# Designing a minibinder for a Bacillaceae acetyltransferase

The target is an acetyltransferase family protein from Bacillaceae, possibly a single domain of it, and the binder has 73 residues. All structures and binding outcomes here are computed predictions, not laboratory measurements.

Target sequence: MSTYVKNDFTISSNKNYLDVELIYNYLHDEAYWSKGIPLRLVEKSIQHSICFGVFAGDPKKEKSKQVGFGRIITDSSTFAYLADVFILNEFRGLGLGKLLVQTMINCPSIREVRRILLATKDAHGLYKQYDFQAVKDKNLFMEITEGYL

Starting design: NNEDAPPPGVVEIRFNFDELREGFKAFLAERGIEVPPGYDIDALNFAAELPDEVMERAFREFVQQEIERQLNQ

This is the structural model for those sequences.
Amino acid sequence: MSTYVKNDFTISSNKNYLDVELIYNYLHDEAYWSKGIPLRLVEKSIQHSICFGVFAGDPKKEKSKQVGFGRIITDSSTFAYLADVFILNEFRGLGLGKLLVQTMINCPSIREVRRILLATKDAHGLYKQYDFQAVKDKNLFMEITEGYL
Amino acid sequence: NNEDAPPPGVVEIRFNFDELREGFKAFLAERGIEVPPGYDIDALNFAAELPDEVMERAFREFVQQEIERQLNQ
């Protein structure tokens, strides 16, 4: 096999499977929304969120590798925010992003929330397939922002 | 064995793309949904848009059922 197992993937919320270094490198170096994020903040965000790893193969086995990630910030009752969703470049084009998003929004922990929110620069087409829509009244949301760099 | 289930509160969903493809074909047949002429269902690429809105909705519904099945064991 010249590549990872291409037909077998696992999406798991077990944080013990996460490759934190892989997640950090992506968020720090590649992701436009988190460029420059310190490792300690990545670790803290994982600790306080529901996290999903996407794995080629079975994450309980030595040959499995993490190929994607997604994170949910929630009180499990009123609100959920989807953050840090990514698939590694060499694993894009397989449909893993669709499967990850669908798995995340069907997470039992957020079945009772009445608002699932996310921010995206360029993936509107993906999220529209799962009933996301642009916020009708943007004036309801206000922000204080700061960069990491 | 009986301990393959994930710990309580943990989501674990497995996808084998060959099995998904065959399952989707069976799902379409069960609902009487015909694959459009000229579309090769055996070469289904899960990243690509399906040939029409009926097929796209069917695929999302199929995947939804598979996720729910695995969540319930």
């Amino acid at each position: 096999m010249s590549t990872y197992v291409k037909n077998d993937f696992t999406i798991s919320s077990n944080k013990n499977y996460l490759d934190v270094e892989l997640i950090y490198n992506y968020l720090h170096d590649e992701a436009y929304w988190s460029k420059g994020i310190p490792l300690r903040l990545v670790e803290k965000s994982i600790q306080h969120s529901i996290c999903f790893g996407v794995f080629a193969g079975d994450p309980k086995k030595e040959k499995s590798k993490q190929v994607g990630f997604g994170r949910i910030i929630t009180d499990s009752s009123t609100f959920a925010y989807l953050a840090d969703v990514f698939i590694l470049n060499e694993f894009r084009g397989l449909g893993l992003g669709k499967l990850l998003v669908q798995t995340m929004i069907n997470c039992p922990s957020i079945r009772e929330v009445r608002r699932i929110l996310l921010a995206t620069k360029d993936a509107h087409g993906l999220y529209k397939q799962y009933d996301f829509q642009a916020v009708k009244d943007k004036n309801l949301f206000m922000e204080i922002t700061e960069g990491y760099l | 064995n009986n301990e393959d289930a994930p710990p309580p509160g943990v989501v674990e969903i497995r996808f084998n793309f060959d099995e998904l493809r065959e399952g989707f074909k069976a799902f379409l047949a069960e609902r009487g949904i015909e694959v459009p002429p000229g579309y090769d269902i055996d070469a289904l690429n899960f990243a690509a848009e399906l040939p029409d809105e009926v097929m796209e909705r069917a695929f999302r519904e199929f995947v939804q059922q598979e996720i729910e099945r695995q969540l319930n064991q």

The binder's strand and flanking residues, V11 to F17, pair backbone to backbone with target N7 to S13. Its F15 and F17 cover a hydrophobic patch around target F9, I11 and L99. A binder loop, F46 to A48, meets target G93, L94 and K98, while the second helix lies along target Q102, N106 and Y130.

Each candidate makes substitutions in the working design, the best binder so far, and is compared with it. Target residues are always labelled as such.

## Candidate 1

Problem: With A5E, F17L and E56Q, would predicted binding get stronger?

Solution: No, it stays about the same. In the first helix, L17 keeps the backbone bond to target N7 and touches target F9, but loses target L94, L96 and L99. Positions 5 and 56 contribute little contact. A new salt bridge from R60 to target D131 may compensate.

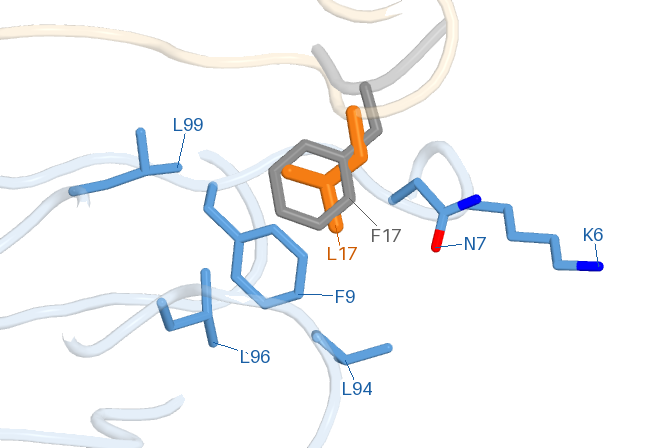
F17L near target F9, L94, L96 and L99, with the old side chain gray, the new one orange and target residues blue. These views use one predicted model apiece and draw its polar contacts as dashes; the discussion ignores those that don't recur across predictions.

## Candidate 2

Problem: Does F62H leave predicted binding better or worse?

Solution: Neither. This second-helix position makes no lasting target contact with either ring, which probably explains the tolerance.

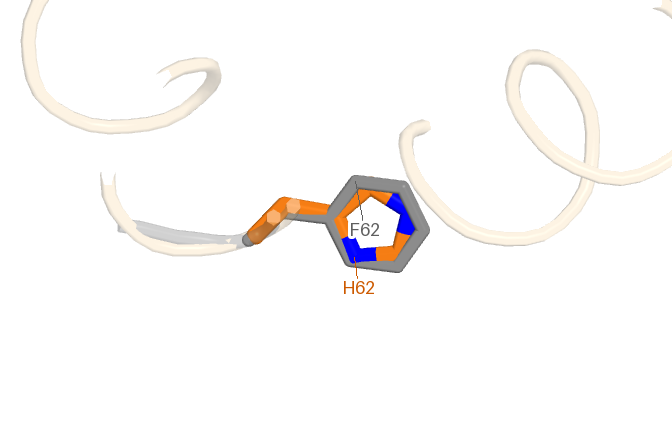
F62H, with no target residue close enough to draw.

## Candidate 3

Problem: What happens to predicted affinity with R60H?

Solution: It falls. From the second helix, arginine hydrogen-bonds to the backbone of target Q129 and rests on target Y130. Histidine keeps only the Y130 contact, and the backbone bond to target Q102 also goes. It is probably too short and too weakly charged for this site.

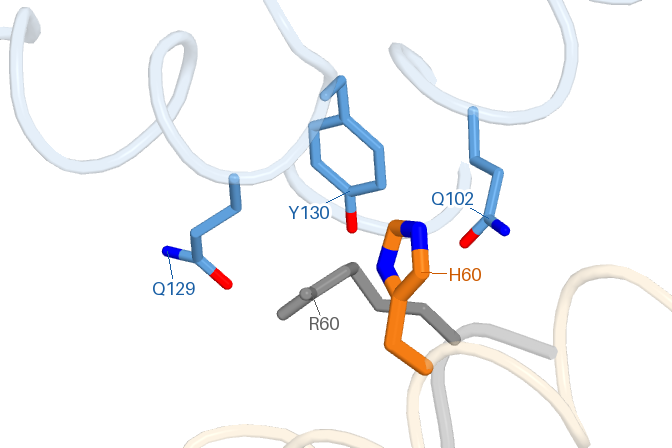
R60H near target Q102, Q129 and Y130.

## Candidate 4

Problem: Would Q64T strengthen predicted binding?

Solution: No, it is about unchanged. The shorter threonine still hydrogen-bonds to target Q102 but no longer to target N106, suggesting that the latter bond is dispensable.

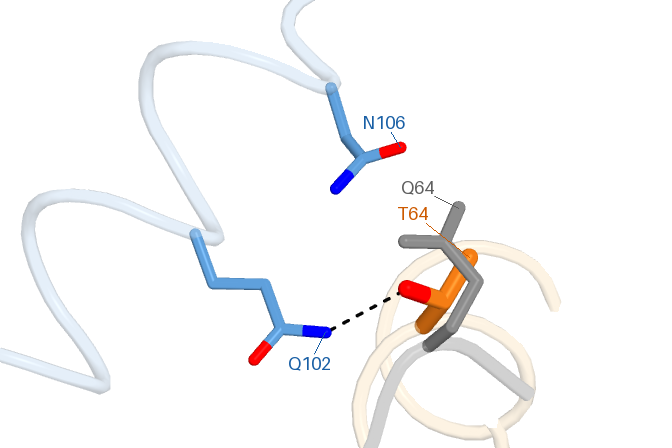
Q64T near target Q102 and N106.

## Candidate 5

Problem: Is modelled binding better or worse with R14W?

Solution: Neither. The strand gives up its salt bridge to target D58, and tryptophan only grazes target D8, F9 and T10. Removing a positive charge from beside target K60 may offset the loss.

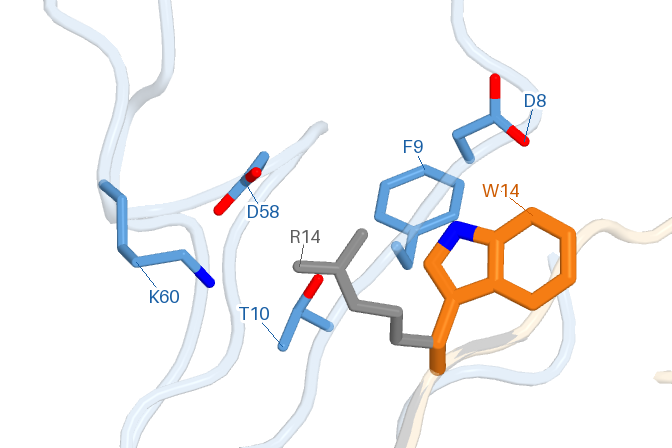
R14W near target D8, T10, D58 and K60.

## Candidate 6

Problem: How does predicted affinity respond to F15L, L20F and N45Q?

Solution: It falls. L15 keeps the strand pairing and target L99 but loses target I11. Positions 20 and 45 lose their faint contacts with target L99 and G93, respectively. Poorer coverage of the hydrophobic patch is a plausible cause, though no substitution is isolated.

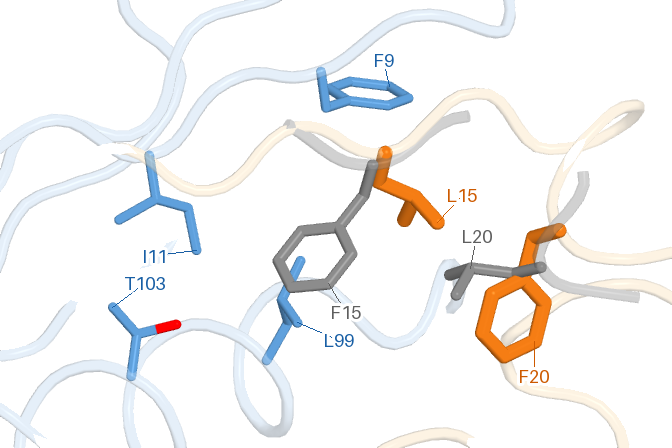
F15L and L20F near target F9, I11 and L99.

## Candidate 7

Problem: If the binder carried E12K, I13S and D18T, would predicted binding strengthen?

Solution: No, it weakens greatly. On the strand, K12 gains a salt bridge to target D58 but puts a like charge beside target K60, formerly its partner. The small, polar S13 loses the packing on target T103, while T18 still bonds to target N7. Both strand changes are suspects.

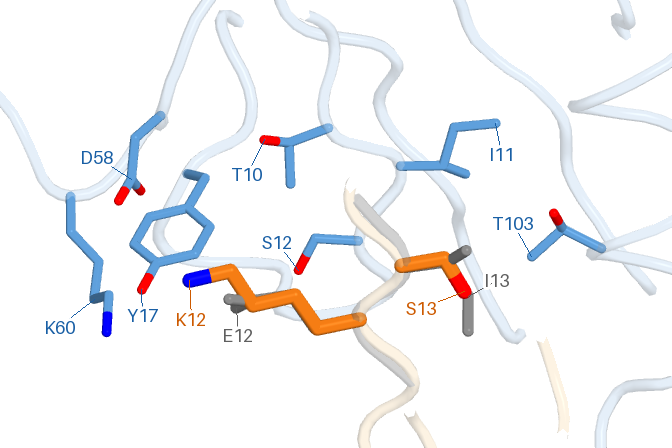
E12K and I13S near target I11, D58, K60 and T103.

## Candidate 8

Problem: Does V63F make computed binding better or worse?

Solution: Neither. Phenylalanine lies against target L99 and Q102 just as valine does. This helix position seems to accept extra bulk without profiting from it.

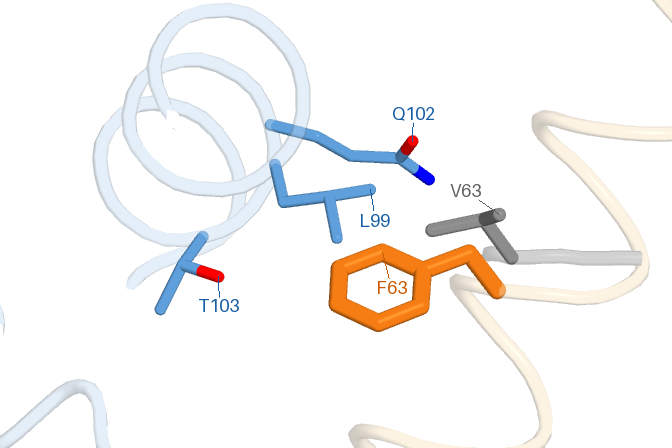
V63F near target L99, Q102 and T103.

## Candidate 9

Problem: What do V10E, E56N and R60K do to predicted affinity?

Solution: It holds steady. K60 in the binder preserves the bonds to target Q102 and Q129 and adds a salt bridge to target D131. Unlike histidine, lysine appears long and positive enough to replace arginine. E10 loses the contact with target N14, and N56 has no lasting partner.

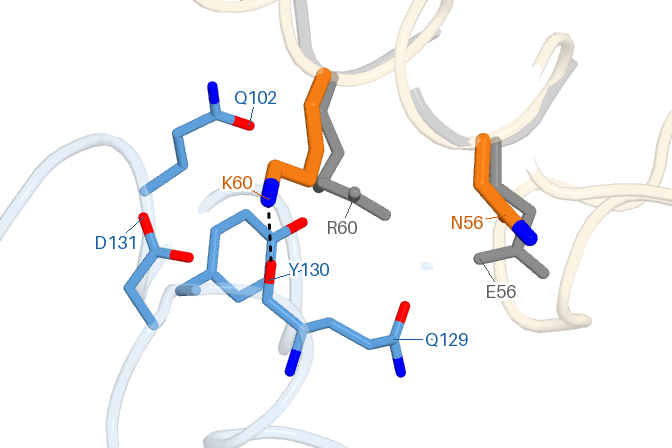
R60K and E56N near target Q102, Q129, Y130 and D131.

## Candidate 10

Problem: Would P7E, L28V and M55L tighten predicted binding?

Solution: No, it barely moves. The loop proline only brushes target N14, and the two helix positions make no lasting target contact, so little is at stake.

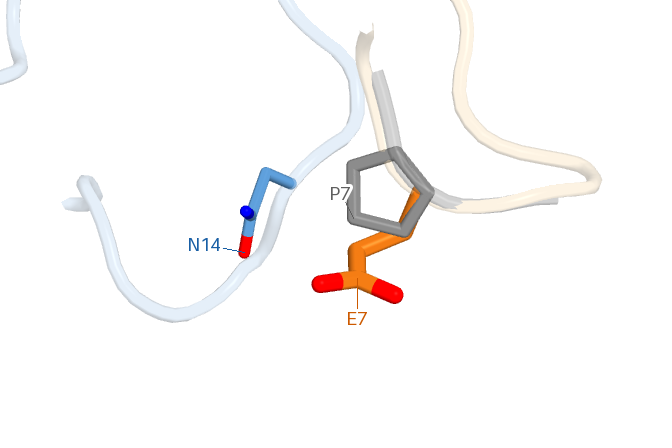
P7E near target N14.

## Candidate 11

Problem: Is predicted binding better or worse with E12K alone?

Solution: Worse. Lysine trades the salt bridge with target K60 for one with target D58, which binder R14 loses. The two positive side chains may compete for that aspartate. The drop is smaller than in candidate 7, suggesting that I13S, D18T or both add harm there.

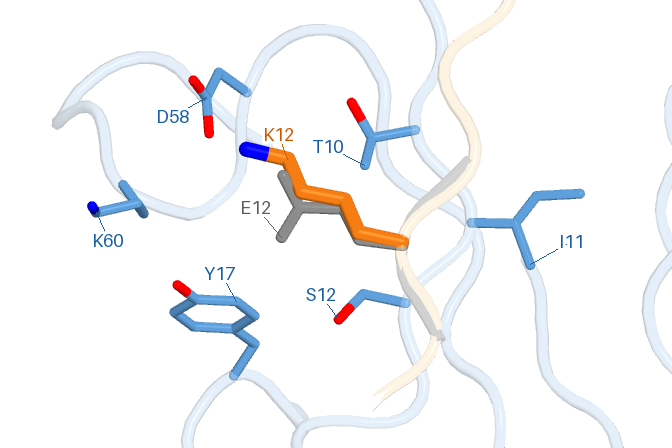
E12K near target T10, D58 and K60.

## Candidate 12

Problem: What happens to modelled affinity with A48H?

Solution: It holds steady. The loop loses this residue's backbone bond to target K98, and histidine merely grazes that lysine. The bond appears expendable.

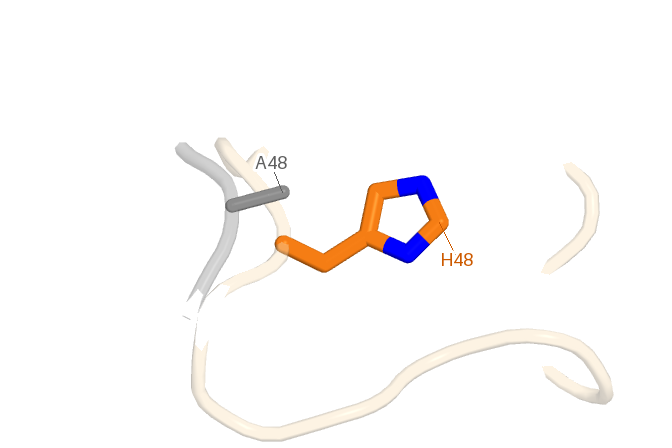
A48H, with no target residue close enough to draw.

## Candidate 13

Problem: Would L71M make predicted binding stronger?

Solution: No, it stays level. Near the end of the second helix, the flexible methionine keeps target P108 and also reaches target N106. Extra contact at this edge seems to count for little.

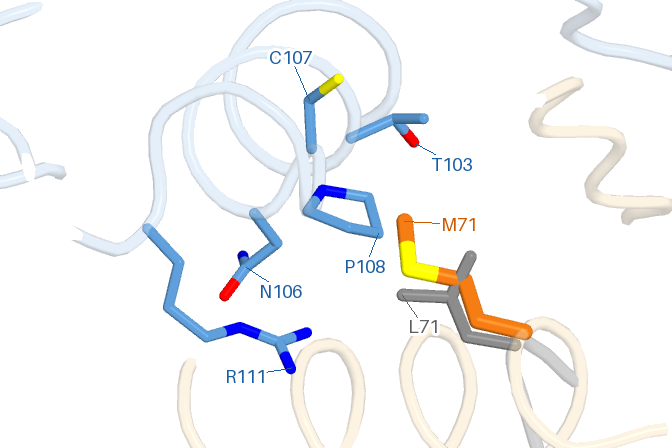
L71M near target N106 and P108.

## Candidate 14

Problem: Do F17L, R60K and N72Q leave predicted binding better or worse?

Solution: Neither. L17 touches target F9 and L94 but not target L96 or L99. The new lysine again pairs with target D131, and position 72 has no lasting partner. As in candidate 1, reduced packing comes with a new salt bridge, so the effects may cancel.

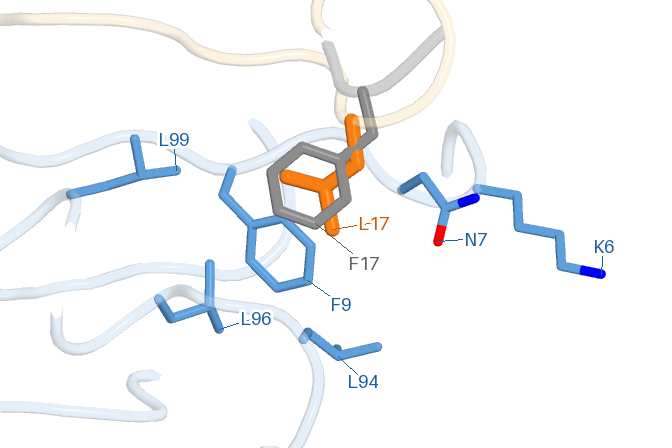
F17L near target F9, L94, L96 and L99.

## Candidate 15

Problem: What happens to predicted affinity with R14K, A47F and A48I?

Solution: It rises, and this becomes the working design. K14 retains the salt bridge to target D58. In the loop, F47 keeps its backbone bond to target K98 and now covers target G95 and L99. I48 trades its bond to target K98 for packing on target G93 and G95.

Binder N45 also gains a bond to the backbone of target G93, and E56 a salt bridge to target K98. Fuller hydrophobic coverage by the loop may explain the gain, but the three substitutions share the credit.

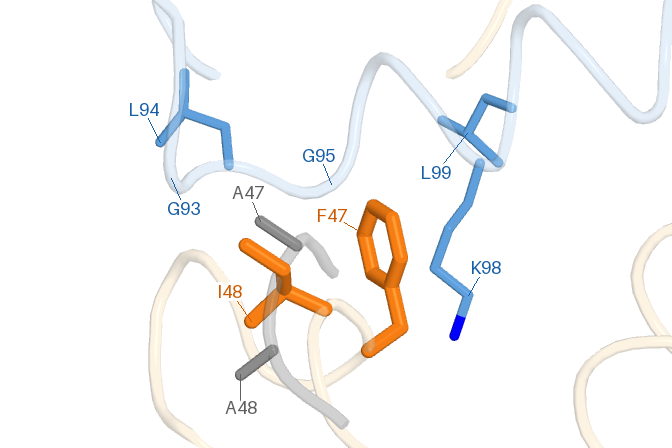
A47F and A48I near target G93, G95, K98 and L99, with the old binder laid onto the new pose.

## Candidate 16

Problem: With F47P, would predicted binding get stronger?

Solution: No, it weakens greatly. Proline touches only target L94, giving up target G95 and L99 and the backbone bond to target K98. Binder F17 also loses target L94 and L96. Proline's rigid backbone probably distorts the loop, compounding the loss of the aromatic ring.

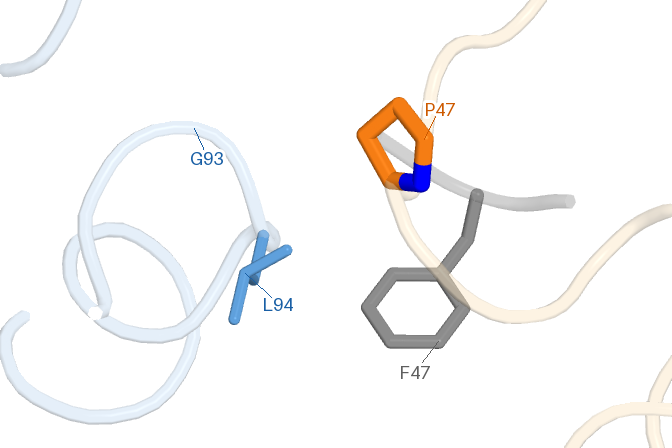
F47P near target G93 and L94, with the old binder laid onto the new pose.

## Candidate 17

Problem: Is computed binding better or worse with F17R, D18E and Q64V?

Solution: Worse. R17 gains hydrogen bonds to target K6 and N7 but leaves target L94, L96 and L99. E18 still bonds to target N7, while V64 cannot bond to target N106. Since candidates with L17 or T64 fare acceptably, a charge beside the hydrophobic patch is the likeliest cause, though it is not isolated.

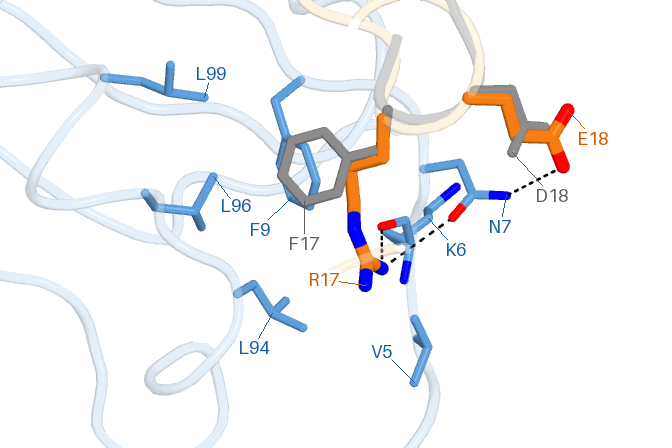
F17R and D18E near target N7, F9, L94, L96 and L99.

## Candidate 18

Problem: What does I48A do to predicted affinity?

Solution: It rises, and this becomes the working design. The restored alanine rests on target L94 instead of target G93 and G95, and F47 now reaches target L94 too. A small neighbour may let the phenylalanine settle better. The gain in candidate 15 thus seems to come despite A48I.

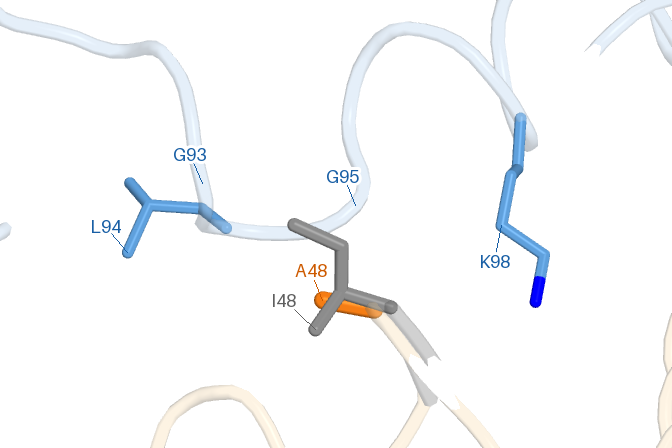
I48A near target G93, L94 and G95.

## Candidate 19

Problem: Would E12Y, F47Y and L71F strengthen predicted binding?

Solution: No, it weakens. Y12 hydrogen-bonds to target D58 but forfeits the salt bridge to target K60. Y47 keeps its backbone bond yet loses target L94, G95 and L99, perhaps because its hydroxyl suits that nonpolar surface poorly. F71 adds contact with target N106. Either tyrosine could be responsible.

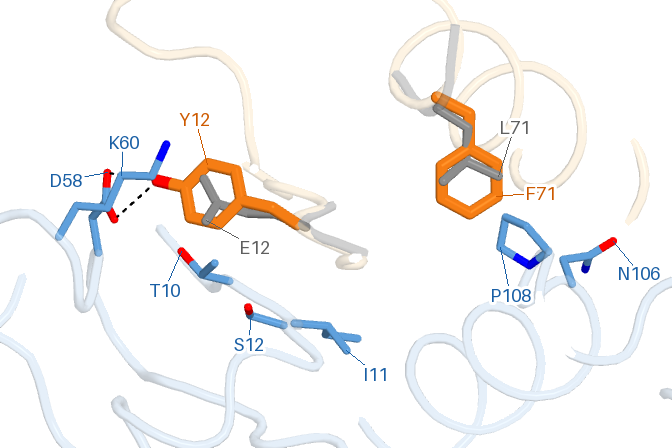
E12Y and L71F near target D58, K60, N106 and P108.

## What this target wants

The best design overall is candidate 18. It differs from the start only by R14K and A47F, and is predicted to bind far better, with a confidently modelled interface.

Final design: NNEDAPPPGVVEIKFNFDELREGFKAFLAERGIEVPPGYDIDALNFFAELPDEVMERAFREFVQQEIERQLNQ

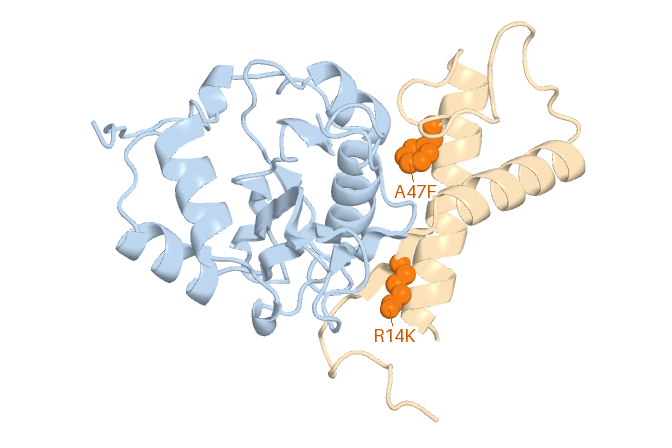
The final complex, target pale blue and binder pale orange, with side chains that differ from the start as orange spheres.

The predictions favor a binder strand paired with the target's strand and backed by hydrophobic side chains: I13 on target T103, F15 on target I11 and L99, and F17 on target F9 and L96. Leucine appears tolerable at 17. In the loop, they favor phenylalanine at 47, covering target L94, G95 and L99, beside a small alanine at 48.

Among the charges, they favor glutamate at binder position 12, facing target K60, and a long positive side chain at binder position 60, near target Q129, Y130 and D131. Positions 14, 63, 64 and 71 appear more forgiving.

The predictions argue against lysine at 12, histidine at 60, proline at 47, and isoleucine at 48 beside F47. Serine at 13, leucine at 15, arginine at 17 and tyrosine at 12 or 47 also look unfavorable, though each is seen only alongside other substitutions.